The target is POP5, a protein subunit of ribonuclease P/MRP, from Taphrinales: MVRLKNRYILFEVLHPSTEVLSISQRQLVDMLRDEVALNFGKHGSGLLASSLHLKYYSSMTGRGILQADRAHYRLAWAALTYLKLPGQHRVSNEAIGPVIKVLGISGTIRKAEERLISVDQHQLFIQG

The starting binder is an antibody Fv: VH: QVQLVQSGAEVKKPGSSVKVSCKASGYTFSLFNVHWVRQAPGQGLEWMGVIFPMLGVSDYNQRFKGRVTITADESTSTAYMELSSLRSEDTAVYYCARLELSRGALDYWGQGTLVTVSS VL: DIVMTQTPLSLSVTPGQPASISCRSSRSLQRKYSNAVLHWYLQKPGQSPQLLIYKVSFRYIGVPDRFSGSGSGTDFTLKISRVEAEDVGVYYCSQNYENTLTFGQGTKLEIK

This is the structural model for those sequences.
Amino acid sequence: MVRLKNRYILFEVLHPSTEVLSISQRQLVDMLRDEVALNFGKHGSGLLASSLHLKYYSSMTGRGILQADRAHYRLAWAALTYLKLPGQHRVSNEAIGPVIKVLGISGTIRKAEERLISVDQHQLFIQG
Amino acid sequence: QVQLVQSGAEVKKPGSSVKVSCKASGYTFSLFNVHWVRQAPGQGLEWMGVIFPMLGVSDYNQRFKGRVTITADESTSTAYMELSSLRSEDTAVYYCARLELSRGALDYWGQGTLVTVSS
Amino acid sequence: DIVMTQTPLSLSVTPGQPASISCRSSRSLQRKYSNAVLHWYLQKPGQSPQLLIYKVSFRYIGVPDRFSGSGSGTDFTLKISRVEAEDVGVYYCSQNYENTLTFGQGTKLEIK
């Protein structure tokens, strides 16, 4: 068995409007690396330099899979949690605009993909 | 009620070392960084370094290279700063402070520890 | 190292009058997707510093609305619209670059 040393973080970018997200995959990766640097300095950036990859991202659904190594994936998770996206603004002291929600964490890319498919199917069923 | 409570004042001779403790309570210690900042009498604030408890590593102001060691004990939620080869210029109040990650700011500070270096 | 320079270093203000403190960085603190990580602290006499303003313009909890922050790039300003006796102390600007911090020299505010 090939030992898998990664974690896969399934996430969704939620927007309160019906507008298609304008955030590119490259922008999202850049913003995530910047957030890691802010929170964890050059040490955190170095620990994730070769292991942080956006394996999947759809601008249509806003859903993605972020890869990080097993030892340090919590840094990537924290970055996703604290990241402020462009277009976010305040209405009555509430932040409005796109936000990121972590949907789950898996040990393999296959399980993350299966969960993504399940979330998409559930959402289509609910919406009708 | 977040609190950072530091060890008491110390009087030290030149060439010796001092180790100041900073006991944290009211929050999850590993989720926040702890910085050390000093203030010589009548002077401004000077950053000394940081510990990242989640990572188990520290980083330092180059001005103090080789003289400062910052550590933490997660089981007691306590950070430590040790300054060696003390000089009279090291007479200062030493603060620990918590860095809140999202803001990147020092939102809670300890009460300060006066370290006096005299012959 | 990013050097933070405050002006003035000392300020004497009649109660009820406005005050303004400038902070300049040796390099741009501009960030692509968010405010500069530029903060203001107040150290009242005999006390530890306390956070007033974070990320240029956001007031920390419990800070009165007479305090405001602004600026971008290399130039930042803290304003007090109406100075009160409790505002006495030393004001410091600070920047945070990847958890490496530097502080301005401080501005001592006194009441006339």

Binder residues carry H: for the heavy chain or L: for the light chain, and target residues have no prefix. Numbering runs sequentially along each chain, with no antibody scheme. All structures and binding effects here come from prediction, and none has been measured at the bench.

The site centres on a mostly helical stretch from Gln27 to Leu47, beside a helix bearing Leu75 and Tyr82. At the start, heavy-chain CDR2 covers Phe40, His43 and Leu75, while heavy-chain CDR3 lies against Asn39, Phe40 and Tyr82. The light chain meets Met31, Asp34, Ala37, Leu38 and Gly41, and H:Asn33 and L:Asn99 hydrogen-bond to the backbone of Asn39 and Leu38, respectively. Each trial is compared with the best design so far, the incumbent.

## Trial 1: H:D59E, L:R31N and L:V37R

With H:D59E, L:R31N and L:V37R, the modelled interface deteriorates sharply, and the starting design stays. Beforehand, H:Asp59 rests against His43, L:Arg31 forms a salt bridge with Asp34, and L:Val37 touches Leu38. The variant has no reliable placement, so its contacts are unknown. Losing a charge pair and putting a long, charged arginine beside a leucine are both plausible costs, but no swap can be singled out.

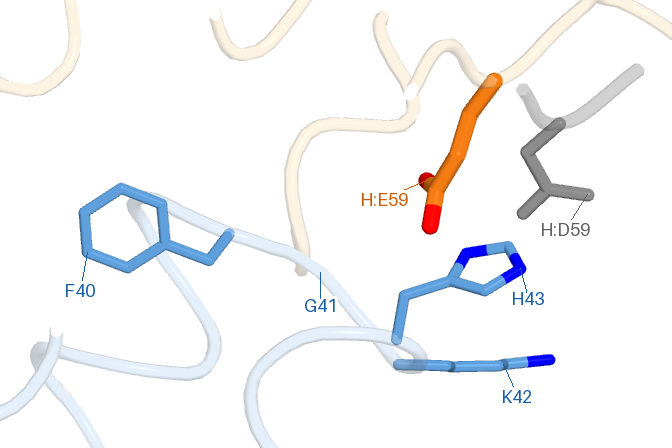
H:D59E near Phe40, Gly41, Lys42 and His43, with the old side chain in gray, the new one in orange and target residues in blue. Dashes in these pictures mark polar contacts in a single prediction; the text goes by what most predictions agree on, which may be fewer bonds.

## Trial 2: H:L101P

H:L101P comes out ahead in the prediction and becomes the incumbent. The leucine in CDR3 lies against Asn39 and Phe40, whereas the proline meets Tyr82 and hydrogen-bonds to Asn39 through its backbone. Elsewhere, L:Asn96 reaches Leu38 and H:Ser102 stops packing against Tyr82. Proline restricts the backbone and sits well on aromatic rings, so it may hold the loop in a shape that suits this surface.

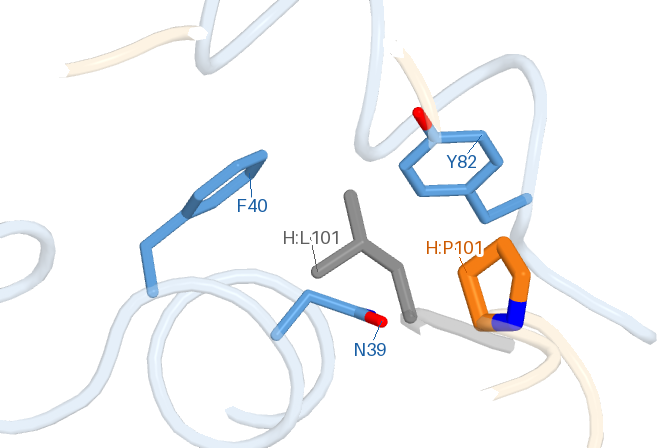
H:L101P with the target's Asn39, Phe40 and Tyr82.

## Trial 3: L:E98D

L:E98D leaves the prediction about level and is not kept. In the incumbent, this CDR3 glutamate lies against Lys42; the shorter aspartate, with the same charge, meets Gly41 instead. H:Phe52 gains His43, while contacts with Lys84, Asp30 and Leu38 drop away elsewhere, to no clear net effect.

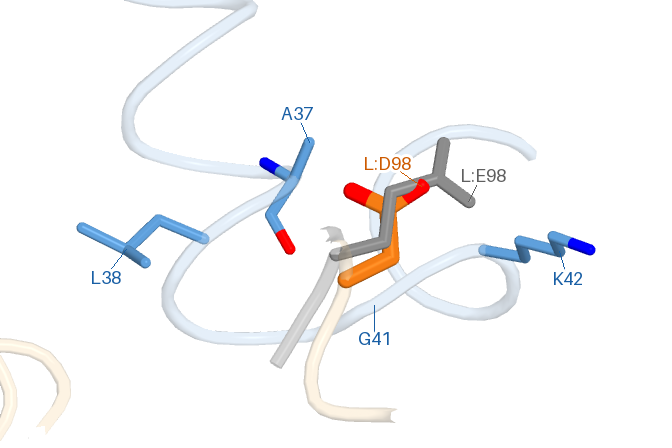
L:E98D beside Ala37, Leu38, Gly41 and Lys42.

## Trial 4: H:P101E

H:P101E falls far behind in the prediction, so the proline stays. It had offered Asn39 a backbone hydrogen bond and Tyr82 a nonpolar ring, and with glutamate the complex cannot be modelled with confidence. A likely reading is that a flexible, charged side chain fits this spot poorly, especially with the target's acidic Glu35 nearby.

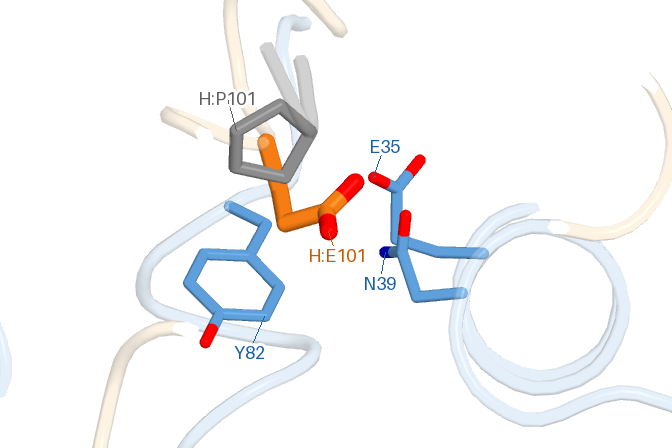
H:P101E among Glu35, Asn39 and Tyr82.

## Trial 5: H:L31F, H:S102G and H:G104H

Under H:L31F, H:S102G and H:G104H, the modelled interface improves, and all three swaps carry forward. H:Gly104 only grazes Leu38, but histidine rests against it and hydrogen-bonds to Glu35.

The other swaps give up contacts. H:Leu31 has a backbone hydrogen bond to Tyr82, which phenylalanine merely brushes. H:Ser102 bonds to the Tyr82 backbone and touches Lys84, while glycine hardly reaches either. Elsewhere, H:Phe52 gains His43, and L:Arg31 picks up Leu38 as L:Asn96 loses it. The histidine is an appealing explanation, since its ring offers both a polar group and a flat face, but this trial cannot isolate it.

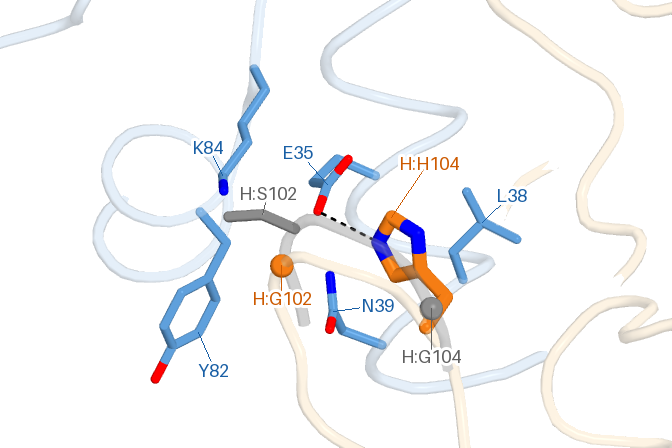
H:S102G and H:G104H with Glu35, Leu38, Asn39, Tyr82 and Lys84.

## Trial 6: L:E98D

On the new incumbent, L:E98D makes no real difference to the prediction, and glutamate remains. Here the glutamate leans on Ala37, while aspartate just skims Ala37 and Gly41. The extra reach appears to be worth little in either background.

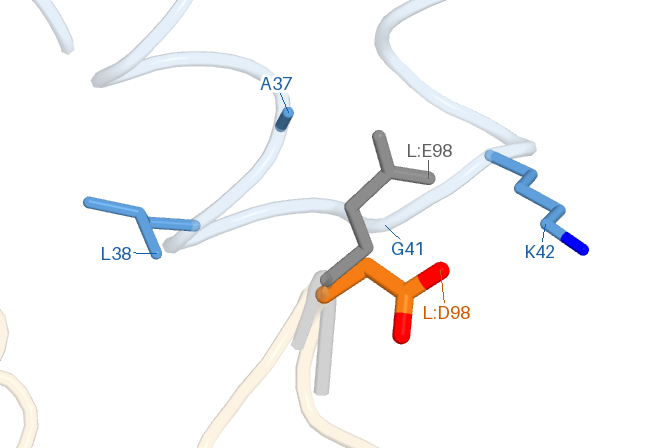
L:E98D near Ala37, Leu38, Gly41 and Lys42.

## Trial 7: H:M54R, H:L55K and L:Y33G

The combination of H:M54R, H:L55K and L:Y33G comes out far behind in the prediction and is dropped. In the incumbent, H:Met54 and H:Leu55 both cover Phe40 and Leu75, and L:Tyr33 spreads across Gln27, Asp30 and Met31. No trustworthy pose emerges for the variant. Positive charges probably suit that hydrophobic patch badly, particularly near Arg74, and glycine cannot replace the tyrosine's surface. Any of these could contribute.

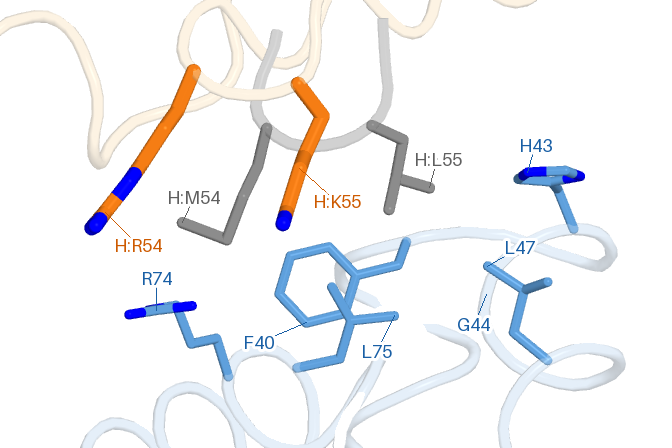
H:M54R and H:L55K with Phe40, His43, Gly44, Leu47, Arg74 and Leu75.

## Trial 8: L:F58H

The prediction holds steady with L:F58H, which is set aside. Neither the phenylalanine nor the histidine at this CDR2 position keeps a consistent contact with the target, which may be why the ring's polarity matters little. H:Phe52 loses its contact with Asn39 without evident cost.

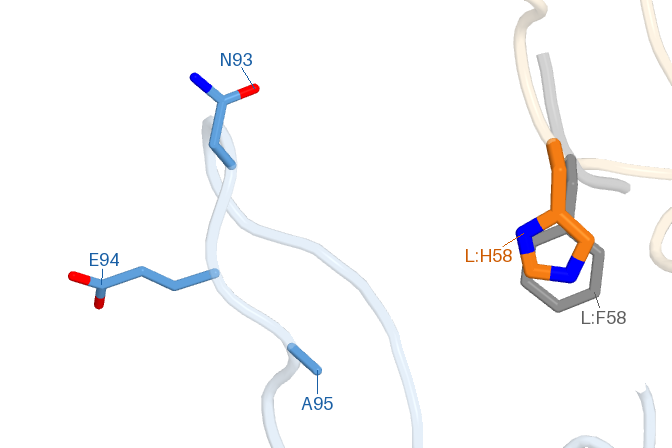
L:F58H near Asn93, Glu94 and Ala95.

## Trial 9: H:P101T

With H:P101T, the modelled interface deteriorates, and proline is retained. Both residues sit against Tyr82, so the contacts do not explain the loss. Threonine is more polar and lacks proline's backbone constraint, and either difference could matter.

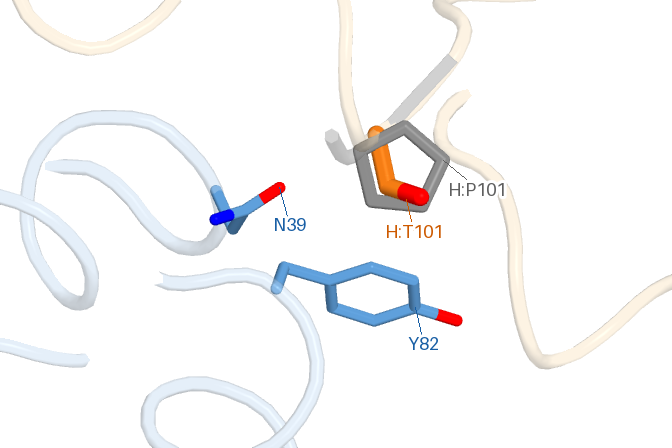
H:P101T beside Asn39 and Tyr82.

## Trial 10: L:F58N

L:F58N ties with the incumbent in the prediction and is not adopted. Asparagine, like phenylalanine, finds no lasting partner on the target, though H:Leu55 picks up His43 elsewhere. Even removing the ring seems to be tolerated here.

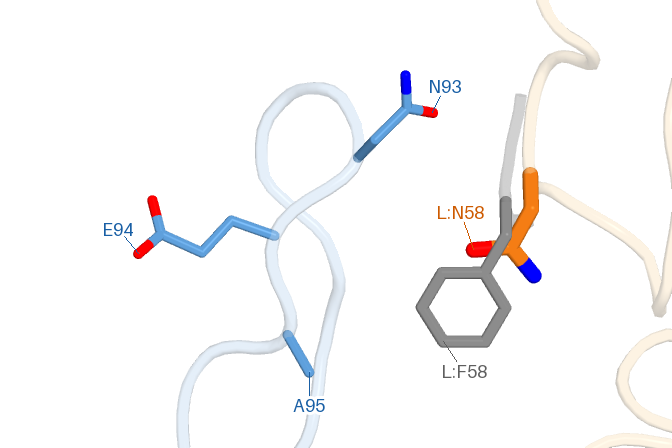
L:F58N with Asn93, Glu94 and Ala95.

## Trial 11: L:R59L

After L:R59L, the modelled interface is about as good as before, and the incumbent stands. The CDR2 arginine only brushes Asn93, and leucine has no stable contact. The positive charge apparently contributes little at this edge of the site.

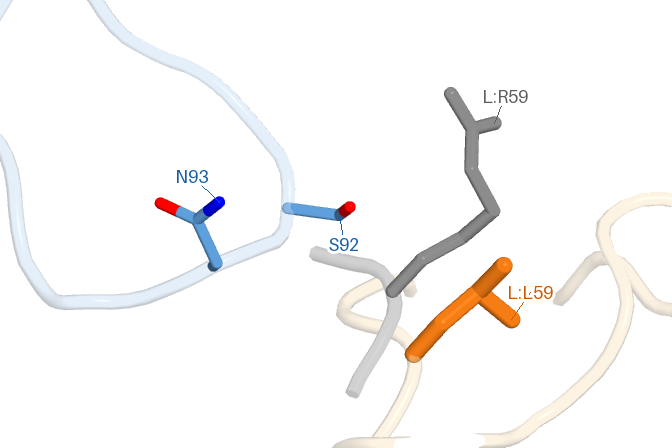
L:R59L near Ser92 and Asn93.

## Trial 12: H:G102L

H:G102L brings no clear change in the prediction, so glycine stays. Where glycine scarcely meets Tyr82 and Lys84, leucine settles against Tyr82. H:His104 also gains a hydrogen bond to Asn39, while H:Phe52 loses touch with that residue. There is room for a side chain here, but nonpolar bulk alone seems to add little.

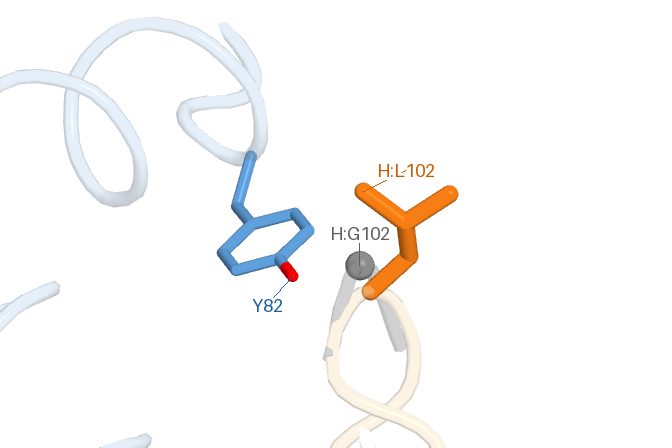
H:G102L beside Tyr82.

## Trial 13: L:E98S

With L:E98S, the prediction is essentially unchanged, and the swap is left behind. Glutamate touches Ala37, the small, neutral serine touches Gly41, and a salt bridge appears between L:Lys32 and Asp30. Taken with the aspartate trials, this suggests that neither length nor negative charge is essential at this position.

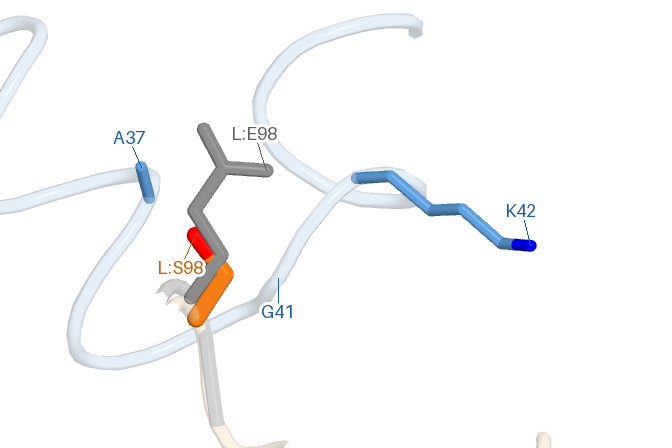
L:E98S with Ala37, Gly41 and Lys42.

## Trial 14: H:G102S

The modelled interface improves with H:G102S, giving a new incumbent. In place of glycine's faint contacts, the restored serine hydrogen-bonds to the Tyr82 backbone and rests against Lys84. H:Pro101 also regains its backbone bond to Asn39, and H:Met54 reaches Ala78.

Since leucine brings no gain here, the hydroxyl is the likely advantage. This also suggests that trial 5 comes out ahead despite its glycine, through H:Phe31, H:His104 or both.

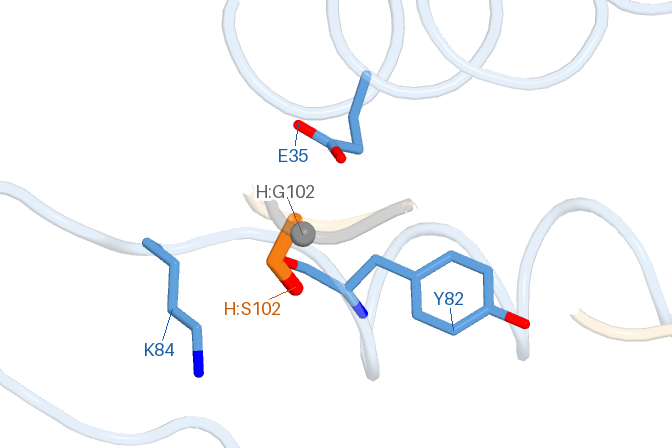
H:G102S among Glu35, Tyr82 and Lys84.

## Trial 15: H:F31M, H:N33M and L:Y33D

Together, H:F31M, H:N33M and L:Y33D put the design far behind in the prediction, and none is kept. In the incumbent, H:Phe31 grazes Tyr82, H:Asn33 bonds to the Asn39 backbone, and L:Tyr33 covers Gln27, Asp30 and Met31. The variant's placement is too uncertain to show new contacts. Methionine cannot reproduce the asparagine's hydrogen bond, and aspartate would trade an aromatic face for a like charge near Asp30. Either might be costly, but the effects cannot be separated.

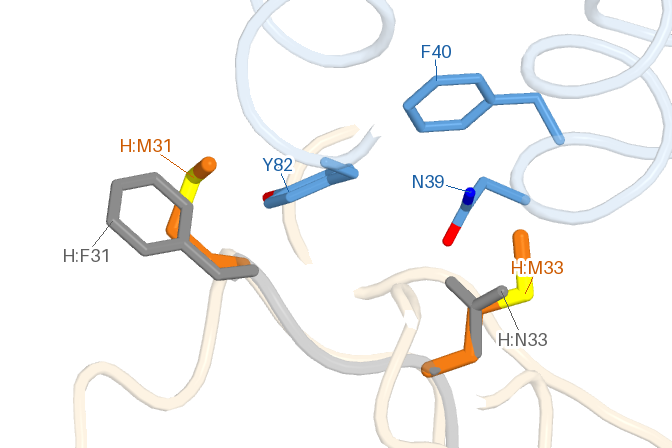
H:N33M and H:F31M, laid onto the earlier design's pose, with Asn39, Phe40 and Tyr82.

## Trial 16: H:M54Y, H:D59Q and H:P101M

H:M54Y, H:D59Q and H:P101M together draw level with the incumbent in the prediction and do not replace it. Position H:54 leaves Phe40, Leu75 and Ala78 as the tyrosine contacts and hydrogen-bonds to Arg74. H:Gln59 lacks the aspartate's bond to His43 and only skims Phe40, Gly41 and Lys42. H:Met101 keeps proline's backbone bond to Asn39 and its Tyr82 contact, and also lies against Asn39 and Phe40.

Elsewhere, H:Phe52 loses Asn39, Gly41 and His43, H:Leu55 reaches Arg74, and L:Asn99 forms backbone-to-backbone bonds with Ala37 and Leu38. Gains and losses may cancel, so no swap is shown to be neutral alone. Still, proline is evidently not the only workable residue at H:101.

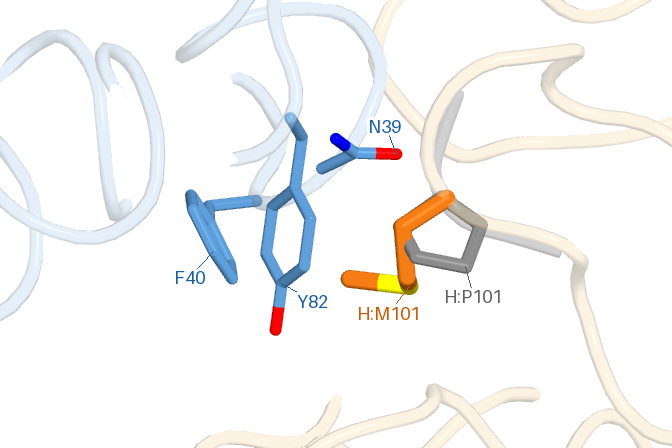
H:P101M with Asn39, Phe40 and Tyr82.

## Trial 17: H:F31I

The prediction stays about even with H:F31I, and phenylalanine is retained. Isoleucine sits more fully against Tyr82, and H:Met54 gains Arg74, but neither brings a clear benefit. This CDR1 position does not seem to need an aromatic ring.

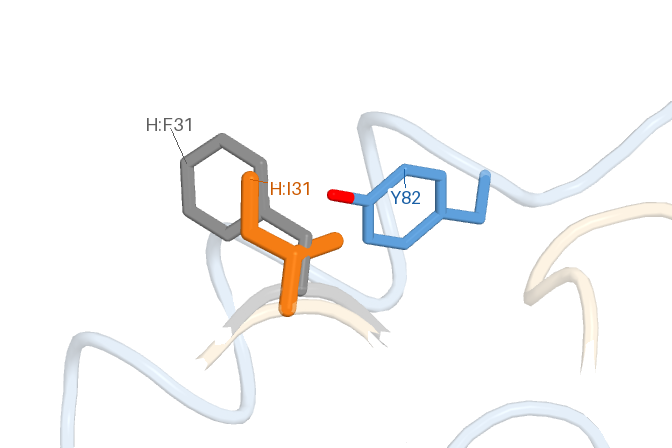
H:F31I beside Tyr82.

## What the predictions favor

The best design overall is the incumbent from trial 14: VH: QVQLVQSGAEVKKPGSSVKVSCKASGYTFSFFNVHWVRQAPGQGLEWMGVIFPMLGVSDYNQRFKGRVTITADESTSTAYMELSSLRSEDTAVYYCARLEPSRHALDYWGQGTLVTVSS VL: DIVMTQTPLSLSVTPGQPASISCRSSRSLQRKYSNAVLHWYLQKPGQSPQLLIYKVSFRYIGVPDRFSGSGSGTDFTLKISRVEAEDVGVYYCSQNYENTLTFGQGTKLEIK

It differs from the start by H:L31F, H:L101P and H:G104H. It comes out far ahead of the starting design in the prediction, and its interface is modelled with confidence.

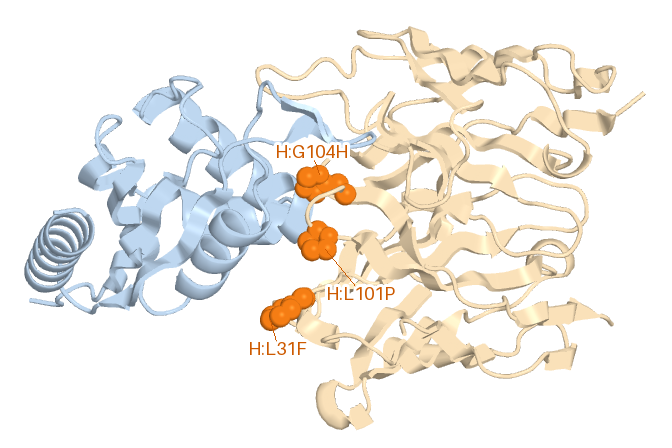
The whole final complex, with the target in pale blue, the binder in pale orange and side chains that differ from the start as orange spheres.

The clearest preferences lie in heavy-chain CDR3. At H:101, facing Asn39 and Tyr82, the predictions favor proline over leucine, threonine and especially glutamate, with methionine tolerated alongside other swaps. At H:102 they favor serine, whose hydroxyl can bond to the Tyr82 backbone, over glycine or leucine. H:His104 pairs with Glu35 and covers Leu38, though its benefit is never isolated, and H:Arg103 forms a salt bridge with Glu94 in the final model.

Around that loop, the favored design sets the hydrophobic H:Phe52, H:Met54 and H:Leu55 over Phe40, with the latter two also on Leu75. H:Asn33 and L:Asn99 bond to the target backbone, and H:Asp59 bonds to His43. L:Arg31 pairs with Asp34, L:Val37 meets Leu38, and the aromatic L:Tyr33 covers the surface around Met31. There is more freedom at H:31, L:58, L:59 and L:98, even though L:Phe58 and L:Arg59 reach Glu94 and Asn93, respectively, in the final model.

The predictions argue most directly against glutamate or threonine at H:101. With the caution that the evidence comes from grouped swaps, they also favor keeping charge off the Phe40 and Leu75 patch and away from Leu38, and preserving the side chains of H:Asn33, L:Arg31 and L:Tyr33.